# A minibinder against bacterial adenylate kinase

The target is a bacterial adenylate kinase, an enzyme that transfers phosphate between adenine nucleotides.

Target sequence: MLYLIGGSSRSGKTTTAKRMLAETKIPYFSLDYLMMGIANGVPEMDINPTDGDFKNGQRLWKIINPLMTAMVENKIDYIIEGVQLIPSHVSQFEQYYLGNVKTCFIGIAEINIENNIDKMKFHSSMTENDGLRNLDHFQIKSELERIKTDSIRIKEECQKYNLQYFESSLNFNETIETIIAYLT

The site is mostly helical, with a few strand and loop residues. The target's Phe29, Tyr33, Leu34, Ile38, Ile63, Leu67 and Met71 form a largely hydrophobic surface, with polar groups such as Glu44 and Asn74 nearby. The binder has 65 residues and meets this site with helix 1, helix 2 and the loop between them.

Starting binder: MDEAIKKLLEQMAHMIPQAQEILAGIIARALKNAKASKKVKEEYEKNKGKYSKKTVEKFEKVLNS

All structures and binding effects here are computed, and none is measured. Each variant is made from the incumbent, the leading design at that moment, and compared with it. Mutations always refer to the binder.

## Helix 2 and the connecting loop

What does Leu23Lys do in helix 2? It is predicted to weaken binding, so the starting design stays. The leucine rests against the target's Phe29 and Leu67, whereas the lysine variant cannot be placed reliably, leaving its contacts unknown. Burying a charge among such oily side chains would probably be costly.

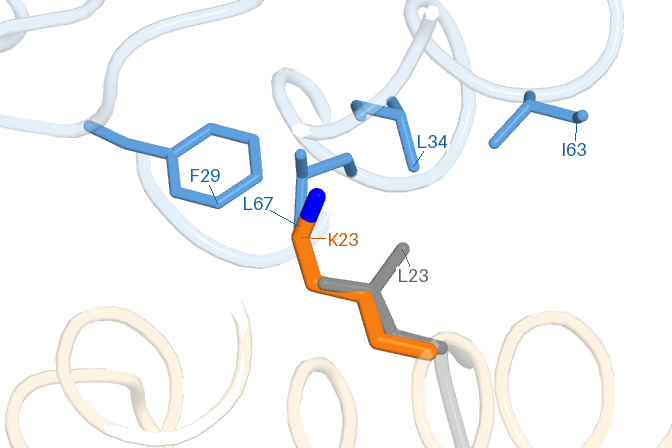
Leu23Lys laid onto the earlier design's pose beside target Phe29, Leu34, Ile63 and Leu67, with the old side chain gray, the new one orange and target residues blue. Here and below, any dashes link polar atoms that lie close in one sampled model; the text follows the consensus of the predictions, so the two can differ.

How about Glu21Asp, in the same helix? This variant ranks higher and becomes the incumbent. The mutation keeps the negative charge and shortens the side chain by one carbon. Neither residue touches the target consistently, so the contacts do not explain the gain.

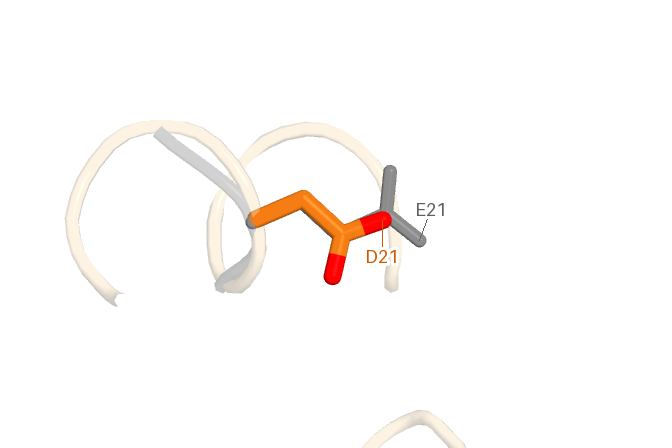
Glu21Asp, with no target residue near enough to be drawn.

What happens with Ile16Pro in the connecting loop? Predicted binding is stronger, and the proline is carried forward. Isoleucine lies against the target's Asn74 and Ile76; proline keeps both and also reaches Met71. Elsewhere, binder Gln18 gains a hydrogen bond to target Asn74, while binder Met1 and Arg29 pick up target Gly41 and Met45, respectively. Proline restricts the backbone, which may hold the loop in a shape that suits this surface.

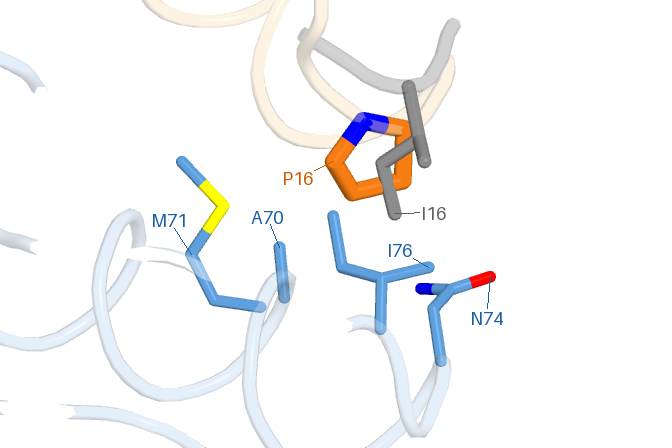
Ile16Pro with target Ala70, Met71, Asn74 and Ile76.

And His14Pro + Gln18Glu, in the loop and early in helix 2? The pair is predicted to bind better, and both join Asp21 and Pro16 in the incumbent. Histidine touches the target's Pro27, and proline adds Tyr78 to that. Glutamate keeps the hydrogen bond that glutamine makes to target Asn74. A proline ring against an aromatic ring is often favorable, but neither mutation is tested alone, so the credit cannot be assigned.

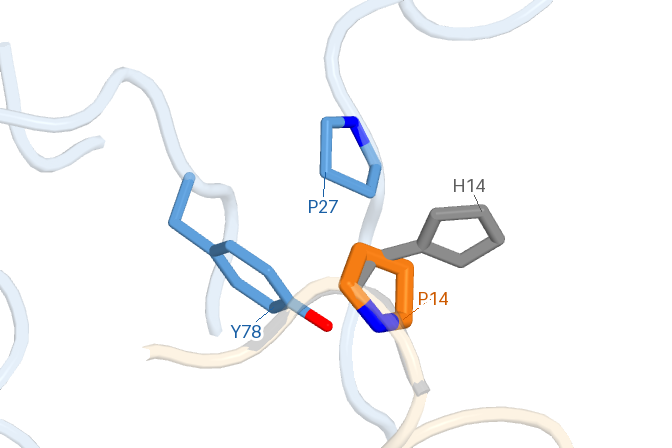
His14Pro with target Pro27 and Tyr78.

## The helical faces

How does Leu8Met + Asn33Phe fare, with a mutation in each helix? It ranks lower, and neither is kept. Methionine covers the same target residues as leucine: Phe29, Tyr33 and Leu34. The binder's Asn33 hydrogen-bonds to target Glu44 and the backbone of Gly41, whereas phenylalanine only grazes Asn40 and Gly41. Losing those bonds is a plausible cost, though the more flexible methionine may contribute too.

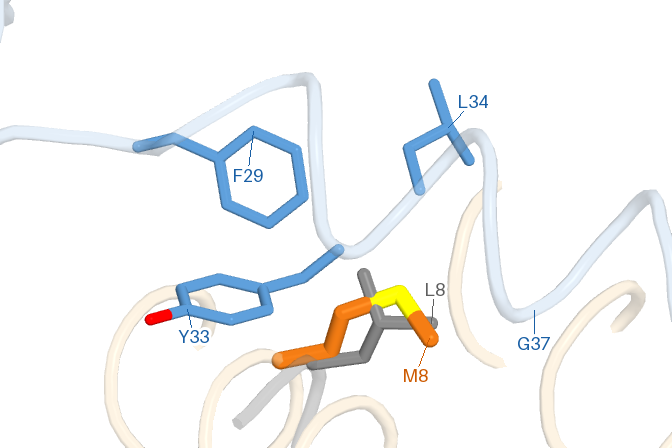
Leu8Met with target Phe29, Tyr33, Leu34 and Gly37.

What would Leu23Trp do? It is predicted to weaken binding greatly. Tryptophan retains leucine's contacts with target Phe29 and Leu67, adds Leu34 and Ile63, and hydrogen-bonds to the Ile63 backbone. However, the binder's Pro14, Pro16 and Ile22 lose target Tyr78, Asn74 and Leu67, respectively. The bulky ring may secure its own contacts by displacing its neighbors. Taken with the lysine result, this suggests that both size and hydrophobicity matter here.

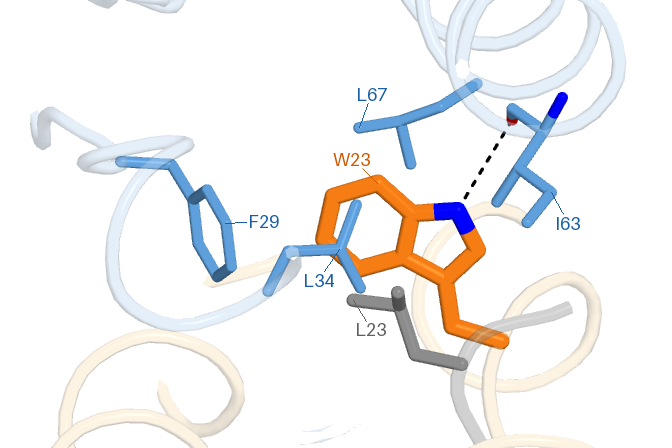
Leu23Trp with target Phe29, Leu34, Ile63 and Leu67.

What about Asn33Asp on its own? The predicted effect is negative. Asparagine's hydrogen bonds to target Gly41 and Glu44 vanish, and aspartate finds no lasting partner. Binder Arg29 now bonds to the Gly41 backbone but leaves target Val42, and binder Ala30 loses Gly41. Aspartate has nearly the shape of asparagine, yet it lacks the amide hydrogen-bond donor and may be repelled by Glu44.

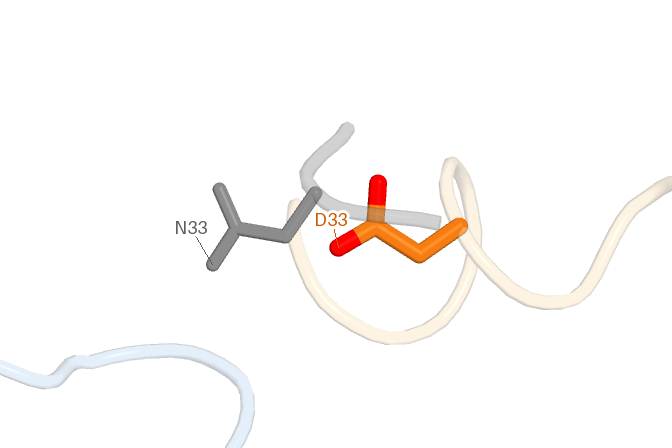
Asn33Asp, with the old binder laid onto the new pose and no target residue close enough to be drawn.

Where does Ile26Gln, midway along helix 2, leave the design? It is predicted to bind worse. Isoleucine spans the target's Ile38 and Ile63, while glutamine holds only Ile63. Although some contacts form elsewhere, the binder's Ile22, Arg29 and Ala30 lose target Leu67, Val42 and Gly41, respectively. A polar amide is probably a poor filler for the space between two isoleucines.

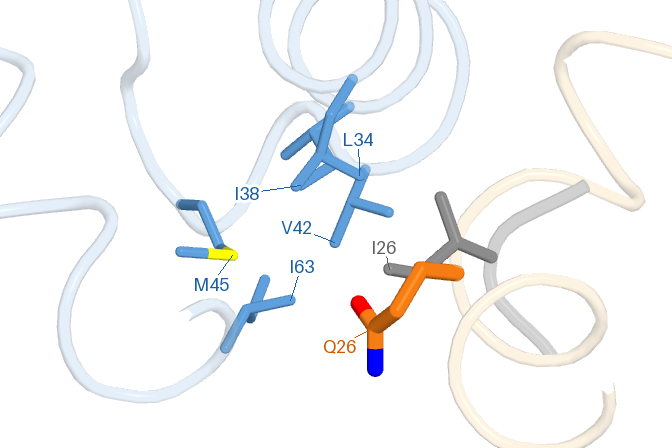
Ile26Gln with target Leu34, Ile38, Val42, Met45 and Ile63.

## The edges of the site

What comes of Ile5Gln in helix 1? The variant ranks lower. Isoleucine only brushes the target's Gly37, and glutamine has no persistent contact. Among other shifts, binder Met1 loses target Asn40 and binder Ala4 loses target Met36. The isoleucine may help seat the start of the helix, although its own slight contact explains little.

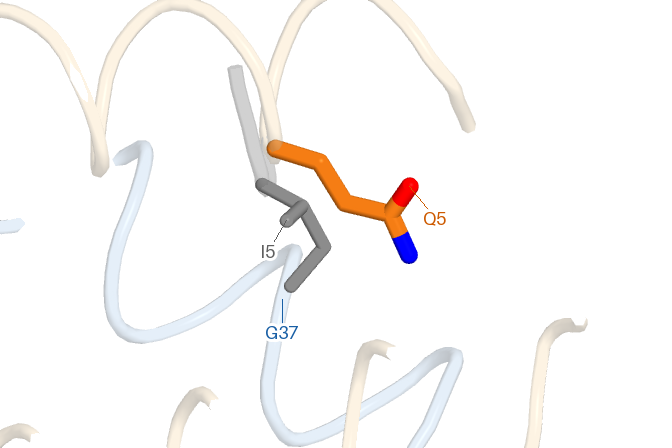
Ile5Gln with target Gly37.

And Arg29Leu, toward the end of helix 2? Predicted binding is essentially unchanged, and the incumbent keeps its arginine. That side chain lies along the target's Val42, Glu44 and Met45 and forms a salt bridge with Glu44; leucine retains only Val42. The salt bridge thus appears dispensable, perhaps because water competes for both charges or because leucine's hydrophobic contact compensates.

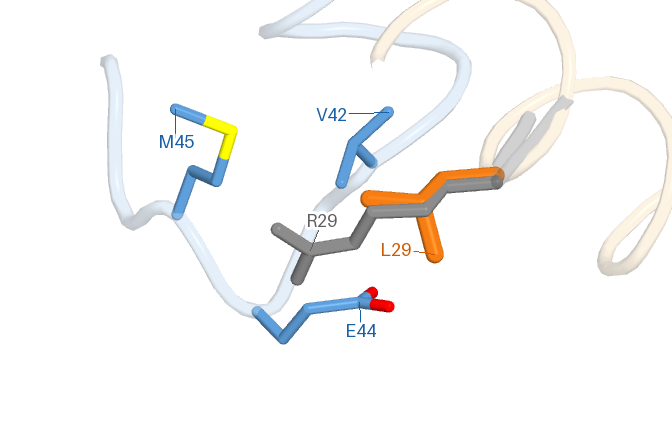
Arg29Leu with target Val42, Glu44 and Met45.

What does Met1Phe do at the N-terminus? Predicted binding is much weaker. Both side chains lie against the target's Asn40 and Gly41, so the contacts do not account for the drop. One possibility is that flexible methionine adapts to this surface in a way that a rigid ring cannot.

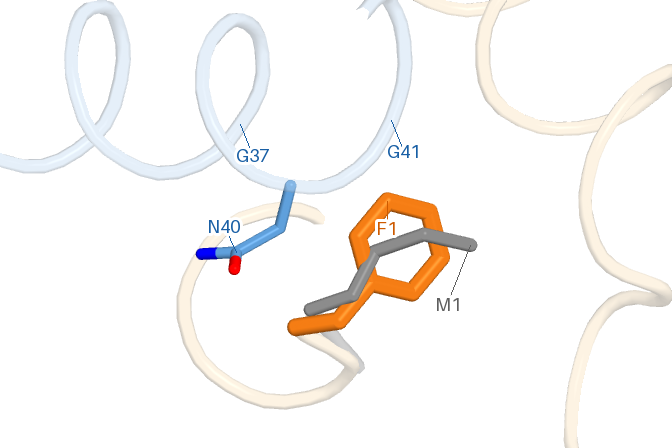
Met1Phe with target Gly37, Asn40 and Gly41.

## Around the target's Phe29, Tyr33 and Ile38

How does Lys7Met + Leu8Trp compare, side by side in helix 1? The pair is predicted to bind worse. Methionine meets the target's Tyr33, just as lysine does. Tryptophan keeps leucine's partners, target Phe29, Tyr33 and Leu34, extends to Gly37 and Ile38, and hydrogen-bonds to the Tyr33 backbone. Again, broader contact brings no predicted gain. The ring may be too large, or the lysine's charge may be missed; this variant cannot separate the two.

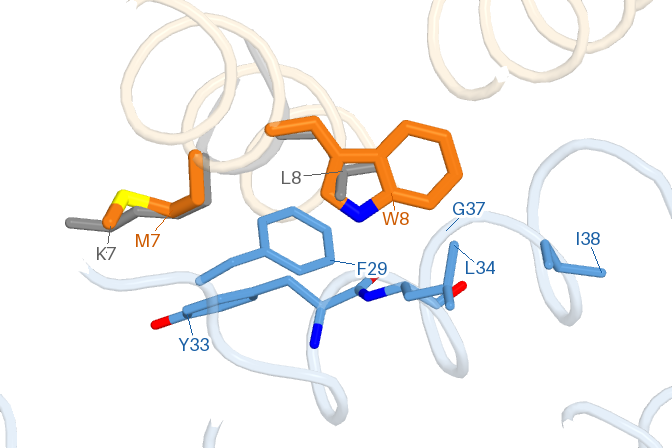
Leu8Trp, from the Lys7Met + Leu8Trp variant, with target Phe29, Tyr33, Leu34, Gly37 and Ile38.

What if the mutation is Leu8Pro? The design ranks far lower. Of leucine's partners on the target, proline keeps Tyr33 and loses Phe29 and Leu34. Binder Ala4 also comes away from target Met36. Proline cannot donate the backbone hydrogen bond that a helix needs, so it probably distorts helix 1 as well as leaving hydrophobic surface uncovered. The ring that suits loop position 16 is in a very different setting here.

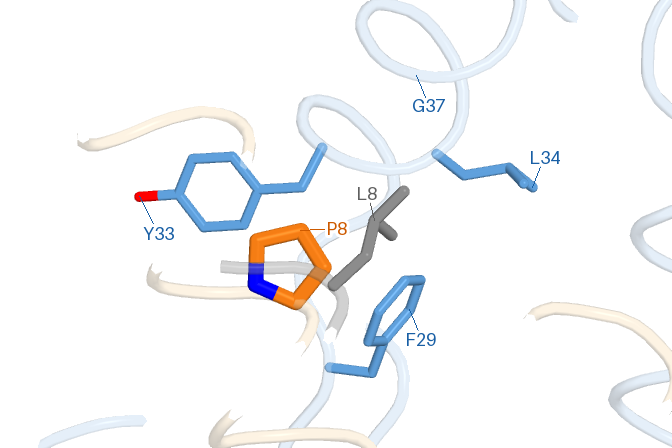
Leu8Pro with target Phe29, Tyr33, Leu34 and Gly37.

What is the effect of Ile26Thr? It is predicted to weaken binding. Threonine keeps the target's Ile38 and loses Ile63, the reverse of glutamine, and the binder's Ile22 and Ala30 again lose target Leu67 and Gly41. Threonine branches like isoleucine but is shorter and more polar. Both replacements suggest that this position needs enough nonpolar bulk to bridge the gap.

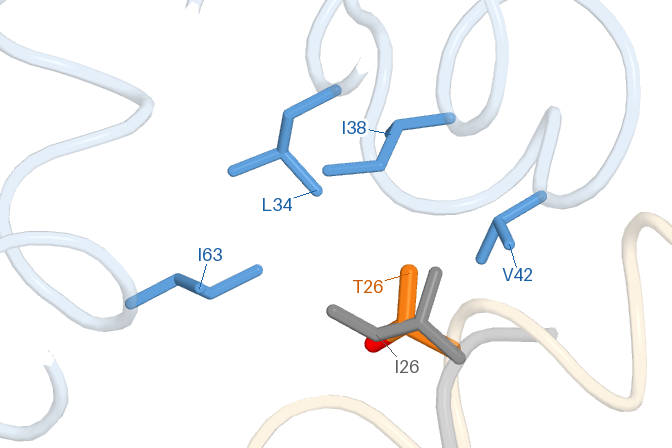
Ile26Thr with target Leu34, Ile38, Val42 and Ile63.

How does the binder respond to Gln11Met + Arg29His? The predicted effect is negative. Glutamine touches the target's Phe29 and hydrogen-bonds to the Ser30 backbone. Methionine spreads over Tyr28, Phe29, Ser30 and Tyr33 but gives up that bond, while the main-chain bond to target Tyr78 survives. Histidine keeps only target Val42, losing Met45 and the Glu44 salt bridge. Since leucine loses the same contacts without penalty, suspicion falls on position 11, but histidine may carry a cost of its own.

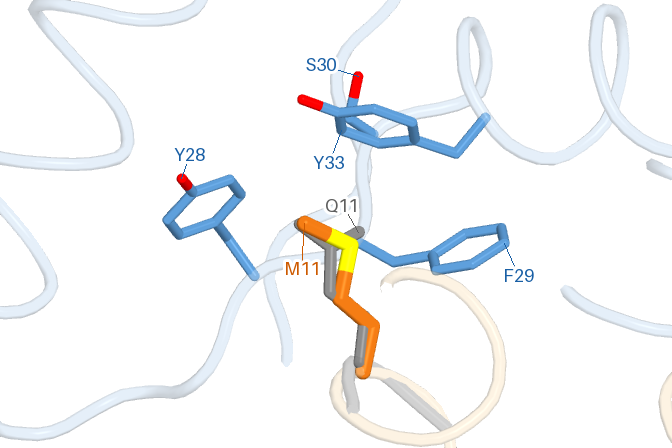
Gln11Met with target Tyr28, Phe29, Ser30 and Tyr33.

And what of Ala4Gly in helix 1? It is predicted to bind far worse. Alanine's methyl group sits against the target's Met36, whereas glycine makes only glancing contact with Tyr33. Binder Ala30 also loses target Gly41. Removing the methyl probably both leaves a gap and loosens the helix, since glycine favors a flexible backbone.

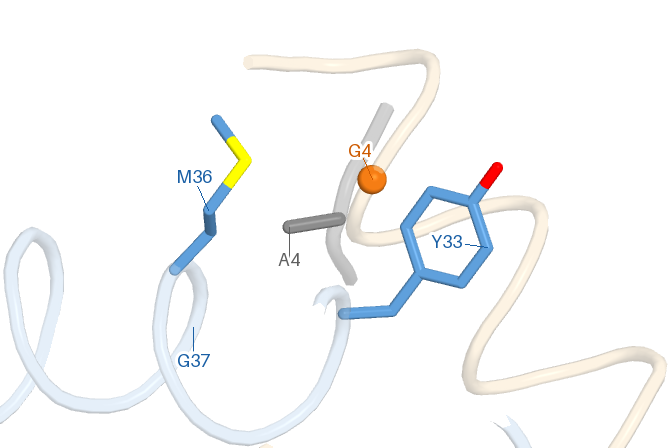
Ala4Gly with target Tyr33, Met36 and Gly37.

## The whole interface

The best design overall carries His14Pro + Ile16Pro + Gln18Glu + Glu21Asp. It ranks far higher than the starting binder, and its interface is modelled with confidence.

Final binder: MDEAIKKLLEQMAPMPPEAQDILAGIIARALKNAKASKKVKEEYEKNKGKYSKKTVEKFEKVLNS

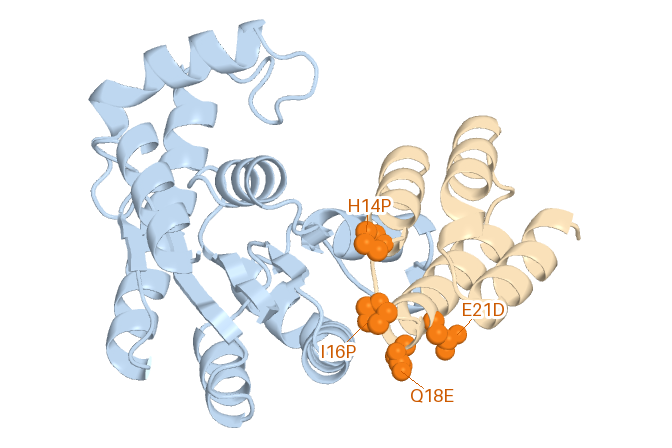
The whole final complex, with the target pale blue, the binder pale orange and the side chains that differ from the start as orange spheres.

So what does this target want? The predictions favor medium-sized aliphatic side chains on its hydrophobic surface: binder Leu8 against target Phe29, Tyr33 and Leu34, binder Leu23 against Phe29 and Leu67, and binder Ile26 between Ile38 and Ile63. Near the binder's N-terminus, they favor flexible Met1, the methyl of Ala4 and nonpolar Ile5.

In the loop, they favor binder Pro16 against target Met71, Asn74 and Ile76. Binder Pro14 and Glu18 are supported only as a pair, and Asp21 helps for reasons that remain unclear. Binder position 33 appears to need an amide that can bond to target Gly41 and Glu44. The case for binder Gln11 is less certain, and position 29 accepts leucine as readily as arginine.

The predictions argue against charged or polar side chains at the binder's hydrophobic positions, aromatic rings at positions 1 and 23, an acid at 33, and proline or glycine at the tested sites in helix 1. Extra contacts alone are a poor guide: a side chain is favored when it fits and lets its neighbors keep theirs.